# Designing a minibinder for an Enterococcus YdhG-like domain

How do you hold on to a surface that mixes oil and charge? That was the problem posed by this site on a YdhG-like domain-containing protein from Enterococcus. Aromatic rings, valines and strand backbone lay among lysines and an arginine, so a partner had to cover nonpolar surface while accommodating the polar groups next door.

The target sequence: MDSLYHELTQIIEEELQEKGQVYTIGKFTGLGWLFPAEVAGVPKVSLKQYEKTVNLYFFPKENGEPLFPKYESVFKKSNMGKSCLRLKNLNAEKIAAIRALLKKV

Our starting point, a 93-residue minibinder: MLDLEIKEAFERGAKVSVTYTNDDGEEVVVVVWAFEKNGYTIIPHIDFLKSDVEDDVSKVGPAAAEPFKSEDEAYKFAEELVKDGDYKIIYNN

Computed backbone of the complex, before any changes:
């Protein structure tokens, strides 16, 4: 799981062209990117290590339409929230999808 | 359409907690709320497996927030977060 977290961090930093910042709000501590001025201290993209998963939080859209539904064959629907990927592993297909999704945040 | 009780809760700054079971039989918790700032409607939220978080859900902070210029778009997003489960309105401490 630690290697999964570090690999995802590298992918996100490459696509977003910025280093992640550790942040804490209430009982949540995560690694965040793209902190909009209109939302004090809450990022648009964040990553958190849990015991069984690494959770990637973001809401990619194209032309106002959420993109996650188009990727159910890649990530499995049970591992997808509306704005969260609960990831247990990576492969080339998942990495390509994550990179594509990150371009639409 | 977003439940009027939930919309009123959001307008008062209350959090809404939603629980559902995914297709693998795992319980998922979503916590969501709303506020207005600088002409934007913001929907802070978090999604997690219940087994991963033992803390009181009223104290869990957001993992993400999306600023929306349209209140209608923001509440459509919030509706998608809350519609699939049993909800509970969480009063502020």
């Amino acid at each position: 799981m630690d290697s999964l977290y570090h690999e995802l961090t590298q992918i996100i930093e490459e696509e977003l062209q910025e280093k992640g910042q550790v942040y804490t709000i209430g009982k949540f501590t995560g690694l965040g990117w793209l902190f909009p001025a209109e939302v004090a201290g809450v990022p648009k993209v964040s990553l958190k290590q849990y015991e069984k998963t690494v959770n990637l939080y973001f809401f990619p859209k194209e032309n106002g339409e959420p993109l996650f539904p188009k990727y159910e064959s890649v990530f499995k629907k049970s591992n997808m929230g509306k704005s969260c990927l609960r990831l247990k592993n990576l492969n080339a297909e998942k990495i390509a999808a994550i990179r594509a999704l990150l371009k639409k945040v | 359409m977003l439940d009027l009780e939930i919309k009123e809760a959001f307008e008062r700054g209350a959090k809404v907690s939603v629980t559902y079971t995914n297709d693998d039989g795992e319980e998922v918790v979503v916590v969501v709320w709303a506020f207005e700032k600088n002409g934007y409607t913001i929907i802070p939220h978090i999604d997690f497996l219940k087994s991963d978080v033992e803390d009181d859900v009223s104290k869990v902070g957001p993992a993400a927030a999306e600023p929306f210029k349209s209140e209608d778009e923001a509440y459509k997003f919030a509706e998608e977060l809350v519609k699939d489960g049993d909800y509970k309105i969480i009063y502020n401490n």

Every structure here was generated by a model, and every effect on binding was predicted from those structures rather than measured. Each round mutated the binder, starting from the best design so far, which I'll call the current lead.

## Strand 3 and the basic residues

We began with D47E/K59R. Introduced into the starting design, the pair produced no net change in predicted binding. On strand 3, E47 kept the backbone hydrogen bond to target Y57 and the salt bridge to target R86, and added hydrogen bonds to the backbone of target K82 and S83. In a loop, R59 kept its backbone pairing with target K27 but brought like charges close together. Gains and costs may have cancelled, and the lead stayed.

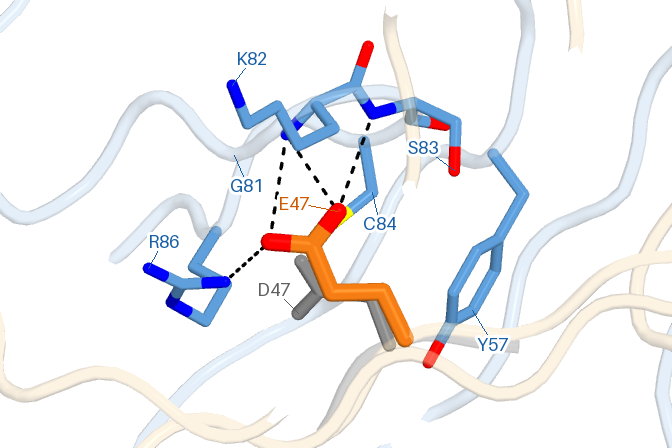
D47E, with the old side chain in gray, the new one in orange, and target residues including Y57, K82, S83 and R86 in blue. The close-ups each come from a single predicted structure, whose polar contacts are dashed; the description keeps to bonds found in a majority of the models.

Next, I46K, compared with the current lead, was predicted to reduce affinity. The strand 3 isoleucine had packed against target F28 and Y57. Lysine held only F28, and neighbouring binder D47 lost its backbone hydrogen bond to Y57. A charged, flexible chain was probably a poor substitute for a branched hydrocarbon against those rings.

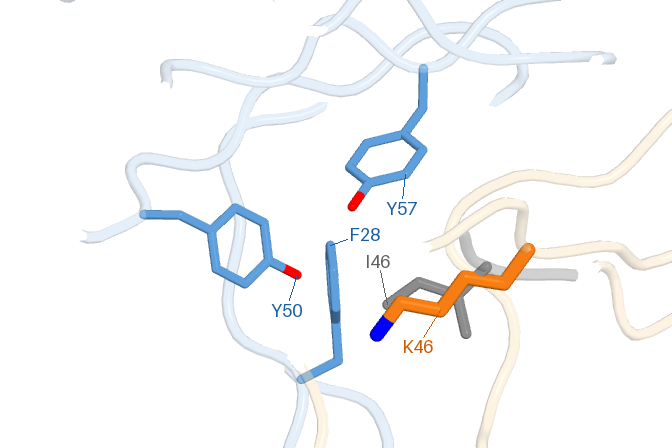
I46K with target F28, Y50 and Y57.

Introduce D84E, as the next round did, and what you got was no shift in predicted binding. This loop residue only grazed target K82, whether as aspartate or glutamate. Lengthening the acid bought no new contact, and the lead was unchanged.

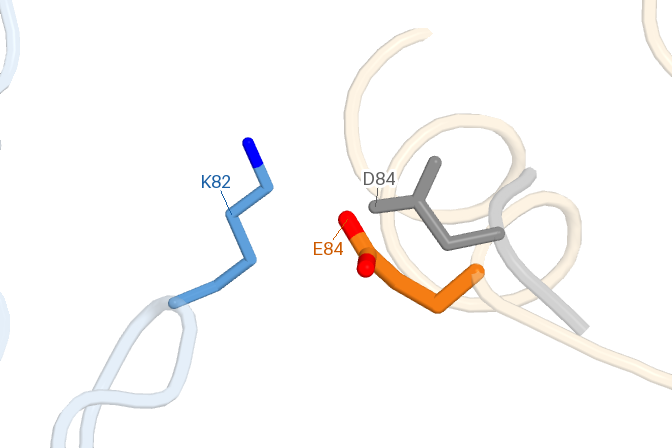
D84E beside target K82.

## Strand 4 and its neighbours

The F48Y/A63T variant, set against the current lead, was a weaker predicted binder. Position 48, on strand 3, remained at the fringe of target Y50, N55 and Y57. On strand 4, T63 kept alanine's packing on target F28 and Y57 and its backbone hydrogen bonds to target Y23 and S46. Binder P67 and E80 each lost some packing, but this round could not assign the cost to either mutation.

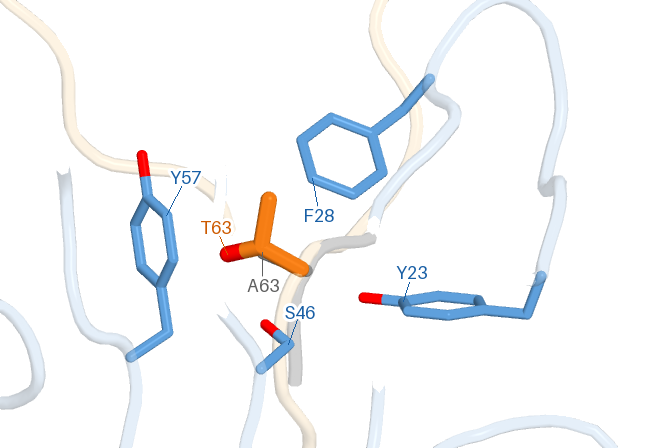
A63T among target Y23, F28, S46 and Y57.

Introduced into the current lead, P67M left modelled binding about where it was. Methionine lay against target P36, E38 and V39, just as the strand 4 proline had. A longer nonpolar chain apparently found nothing more to cover, and it was not carried forward.

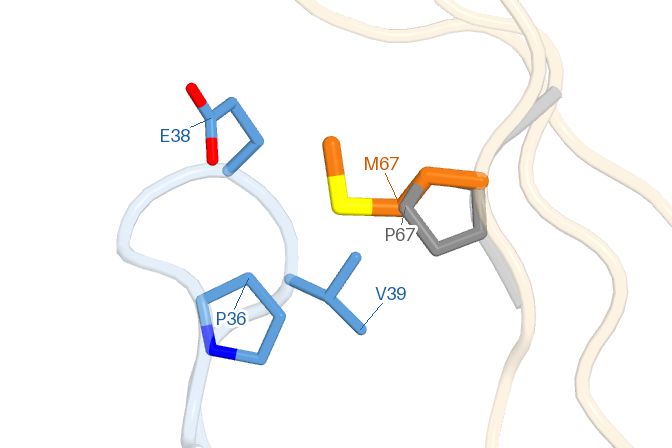
P67M against target P36, E38 and V39.

P62F, compared with the current lead, was predicted to preserve affinity. Proline, in the loop before strand 4, had packed on target I25 and V42. Phenylalanine retained only I25, while binder V60 gained a backbone hydrogen bond with target F28. That looked like an even trade, so proline stayed.

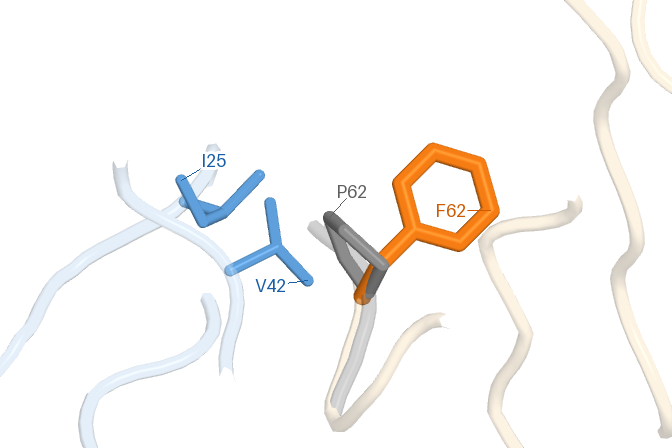
P62F with target I25 and V42.

Then came P44M/P67V, and what we got was an improvement in predicted binding. On strand 3, P44 had made no consistent contact, whereas methionine reached target V42. V67 kept target V39 and exchanged P36 and E38 for target F35. Nearby, the binder's own F35 picked up target A40, and binder K37 hydrogen-bonded to the backbone of target A37, although binder E80 lost its salt bridge to target K82.

Why might that help? The new side chains extended nonpolar coverage, and replacing proline restores a backbone NH, which generally suits a strand. Neither mutation was tested alone, so the credit belonged to the pair, which became the current lead.

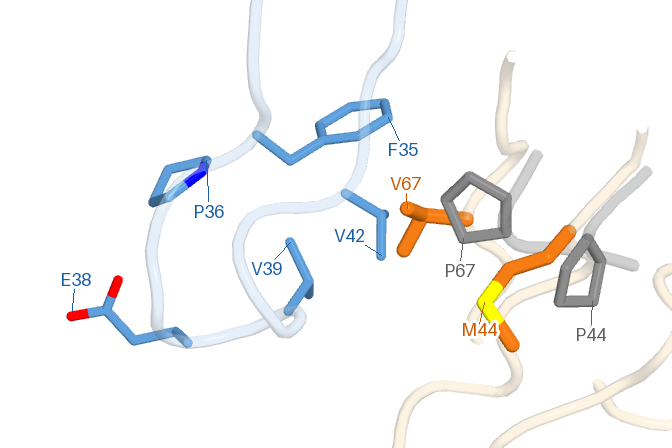
P44M/P67V with target F35, P36, E38, V39 and V42.

The A63T variant, now on its own and set against that new lead, was a far weaker predicted binder. Threonine still packed on target F28 and Y57 and kept the backbone hydrogen bond to target S46, so its own contacts did not explain the drop. Further away, binder K37 let go of target A37 and E38, and binder V30 of target K82. I would infer that a branched side chain in this tight spot nudged the whole binder out of position.

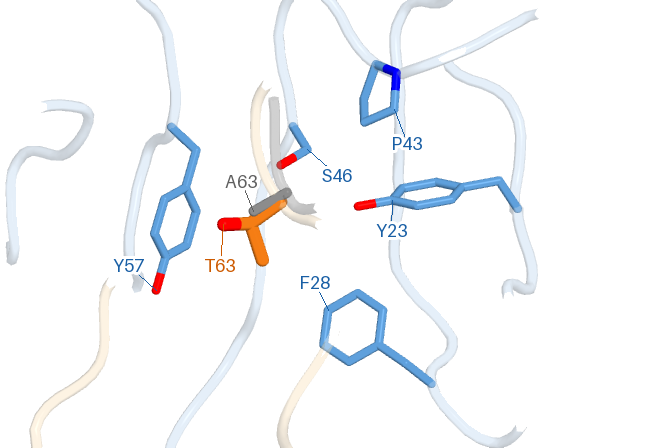
A63T with target Y23, F28, P43, S46 and Y57.

## Loops and the surroundings of target K82

Introduced into the current lead, D84H produced no net change in computed binding. Histidine packed against target K82 and hydrogen-bonded to it, where aspartate had hardly reached. But binder E80 lost its backbone hydrogen bond to that same lysine, perhaps offsetting the gain. We kept aspartate.

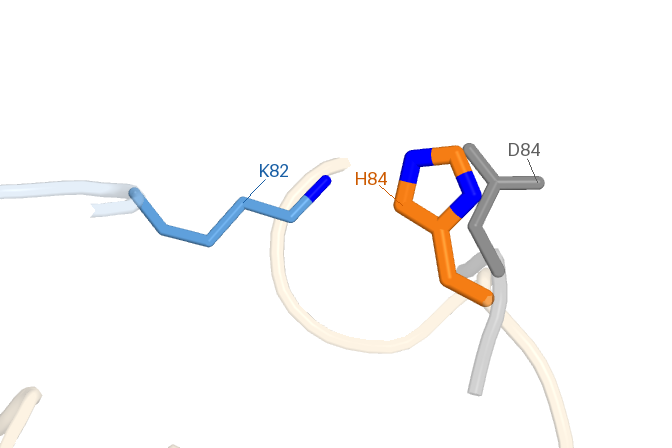
D84H beside target K82.

E26D/P62I, compared with the current lead, was predicted to lower affinity. Shortening the strand 2 acid removed a marginal contact with target S78. I62 reproduced proline's packing on target I25 and P43 and its backbone hydrogen bond to target Y23. Some backbone hydrogen bonds appeared elsewhere, but binder I46 came off target Y57. That lost packing may have mattered, though the round could not separate the mutations.

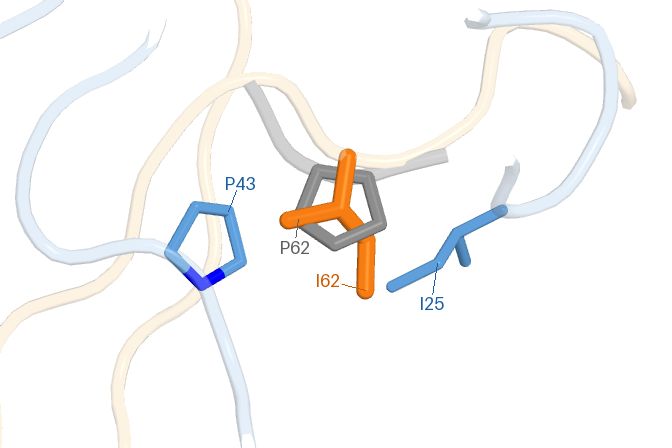
P62I with target I25 and P43.

With V30D, what we got was an improvement in predicted binding. Valine on strand 2 had packed on target K82, while aspartate only brushed it. A negative charge near a lysine could be favourable, but no salt bridge appeared from position 30, so the direct contacts did not explain the gain. Elsewhere, binder N22 regained a hydrogen bond to the backbone of target S78, and binder K37 and I42 added packing on target V39 and V42, respectively. This became the current lead.

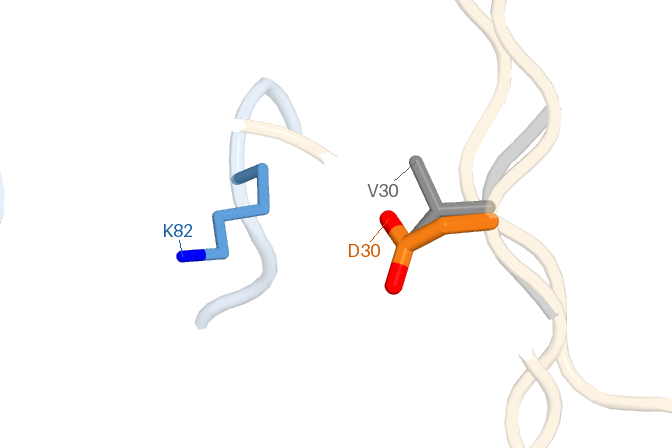
V30D beside target K82.

The D30Y/L49M variant, set against that lead, was expected to bind more weakly. Tyrosine restored packing on target K82, and methionine on strand 3 lay against target R86 as leucine had. Meanwhile, binder F35 and I42 lost target V42, and binder K37 lost target V39. Giving up the charge or adding bulk at 30 may have contributed, but the methionine could not be excluded.

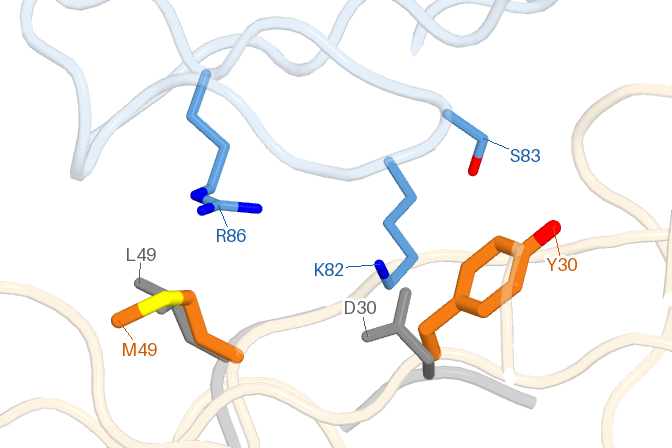
D30Y/L49M with target K82, S83 and R86.

## Around the valine patch and the aromatic rings

Introduced into the current lead, A65E produced a large loss in predicted binding. This strand 4 alanine had packed on target V42 and P43 and paired backbone to backbone with P43. Glutamate kept the packing but lost the hydrogen bond, and binder F35 came away from target A40 and V42. A long, charged side chain against nonpolar surface probably pried this region apart.

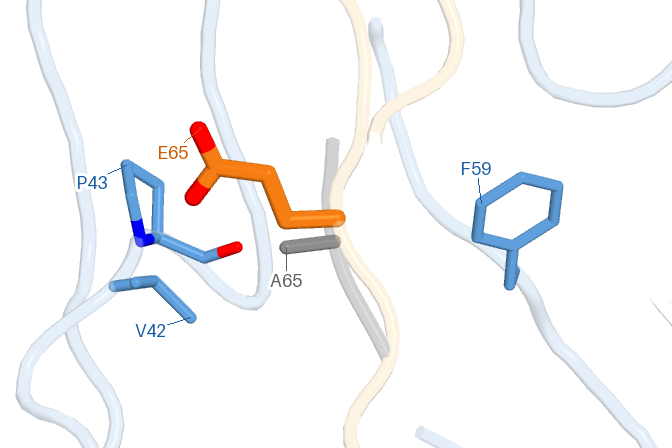
A65E with target V42, P43 and F59.

A63D, compared with the current lead, was predicted to reduce affinity. Aspartate kept target Y57 and the backbone hydrogen bond to target S46, but both it and binder I46 lost target F28. Burying a carboxylate beside aromatic rings is generally costly. Taken with threonine, this suggested a position suited to something small and nonpolar.

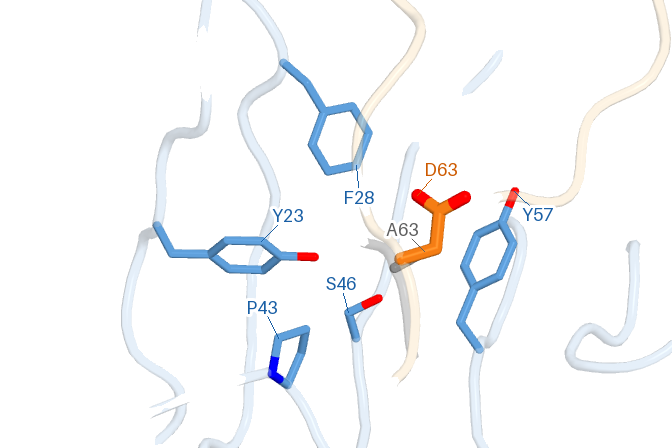
A63D among target Y23, F28, P43, S46 and Y57.

Bring in D24L/M44F, and the result was a decline in predicted binding. In its loop, D24 had formed a salt bridge with target K76 and a hydrogen bond with target S78. Leucine could make neither and merely packed on the serine. F44 still touched target V42, but binder F35 no longer did. Lost polar pairing and crowding by the new ring were both plausible causes.

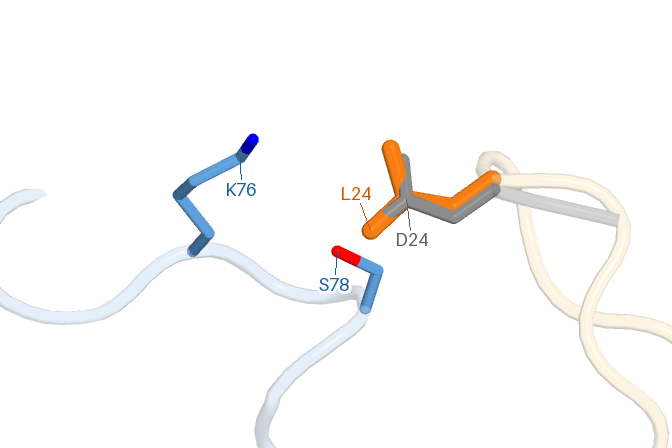
D24L with target K76 and S78.

The K37P variant, set against the current lead, was an equivalent binder in the model. The strand 2 lysine had hydrogen-bonded to the backbone of target A37 and packed along target E38, V39 and A40. Proline kept only V39. The contacts did not explain this tolerance, though they suggested the lysine contributed less than it appeared to. The lead stayed.

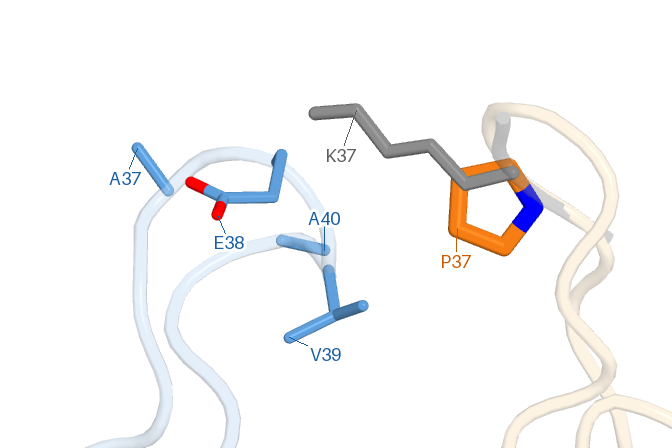
K37P with target A37, E38, V39 and A40.

Introduced alone into the current lead, P62I produced a large loss in modelled binding. The binder shifted: isoleucine left target I25 and P43 for target Y23, F28, T29 and G30, while binder K37 lost target A37, E38 and V39. Proline may have helped hold the loop in register. Since phenylalanine had been tolerated in an earlier lead, isoleucine's branching near the backbone seemed a likelier problem than size alone.

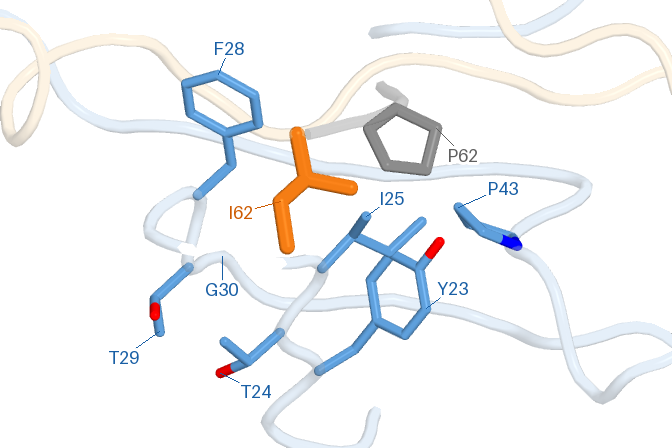
P62I, with the old binder laid onto the new pose, and target residues including Y23, I25, F28 and P43.

## The interface as a whole

The best design carried V30D/P44M/P67V. It was predicted to bind far better than the start, with a confidently modelled interface.

Its sequence: MLDLEIKEAFERGAKVSVTYTNDDGEEVVDVVWAFEKNGYTIIMHIDFLKSDVEDDVSKVGPAAAEVFKSEDEAYKFAEELVKDGDYKIIYNN

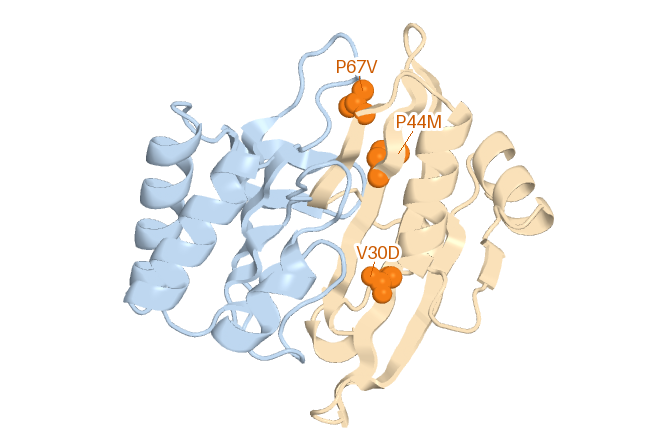
The final complex, with the target in pale blue, the binder in pale orange, and side chains that differ from the start as orange spheres.

So what does this target want? The predictions favoured a nonpolar centre on binder strands 3 and 4: isoleucine at 46 and alanine at 63 against target F28 and Y57, and alanine at 65, close enough to pair with the backbone of target P43. Beside it, they favoured M44 and V67 together, joining binder F35 and I42 over the patch around target V39 and V42.

Facing the basic residues, the favoured design used acids: binder D24 at target K76, an acid at 47 for target R86, and D30 near target K82. Of these, only D30 was shown to help by an isolated mutation. Binder positions 37 and 84 tolerated the substitutions tried.

The predictions argued against lysine at 46, threonine or aspartate at 63, glutamate at 65, and isoleucine in place of proline at 62. They favoured keeping that centre snug and uncharged, with the charges around its rim.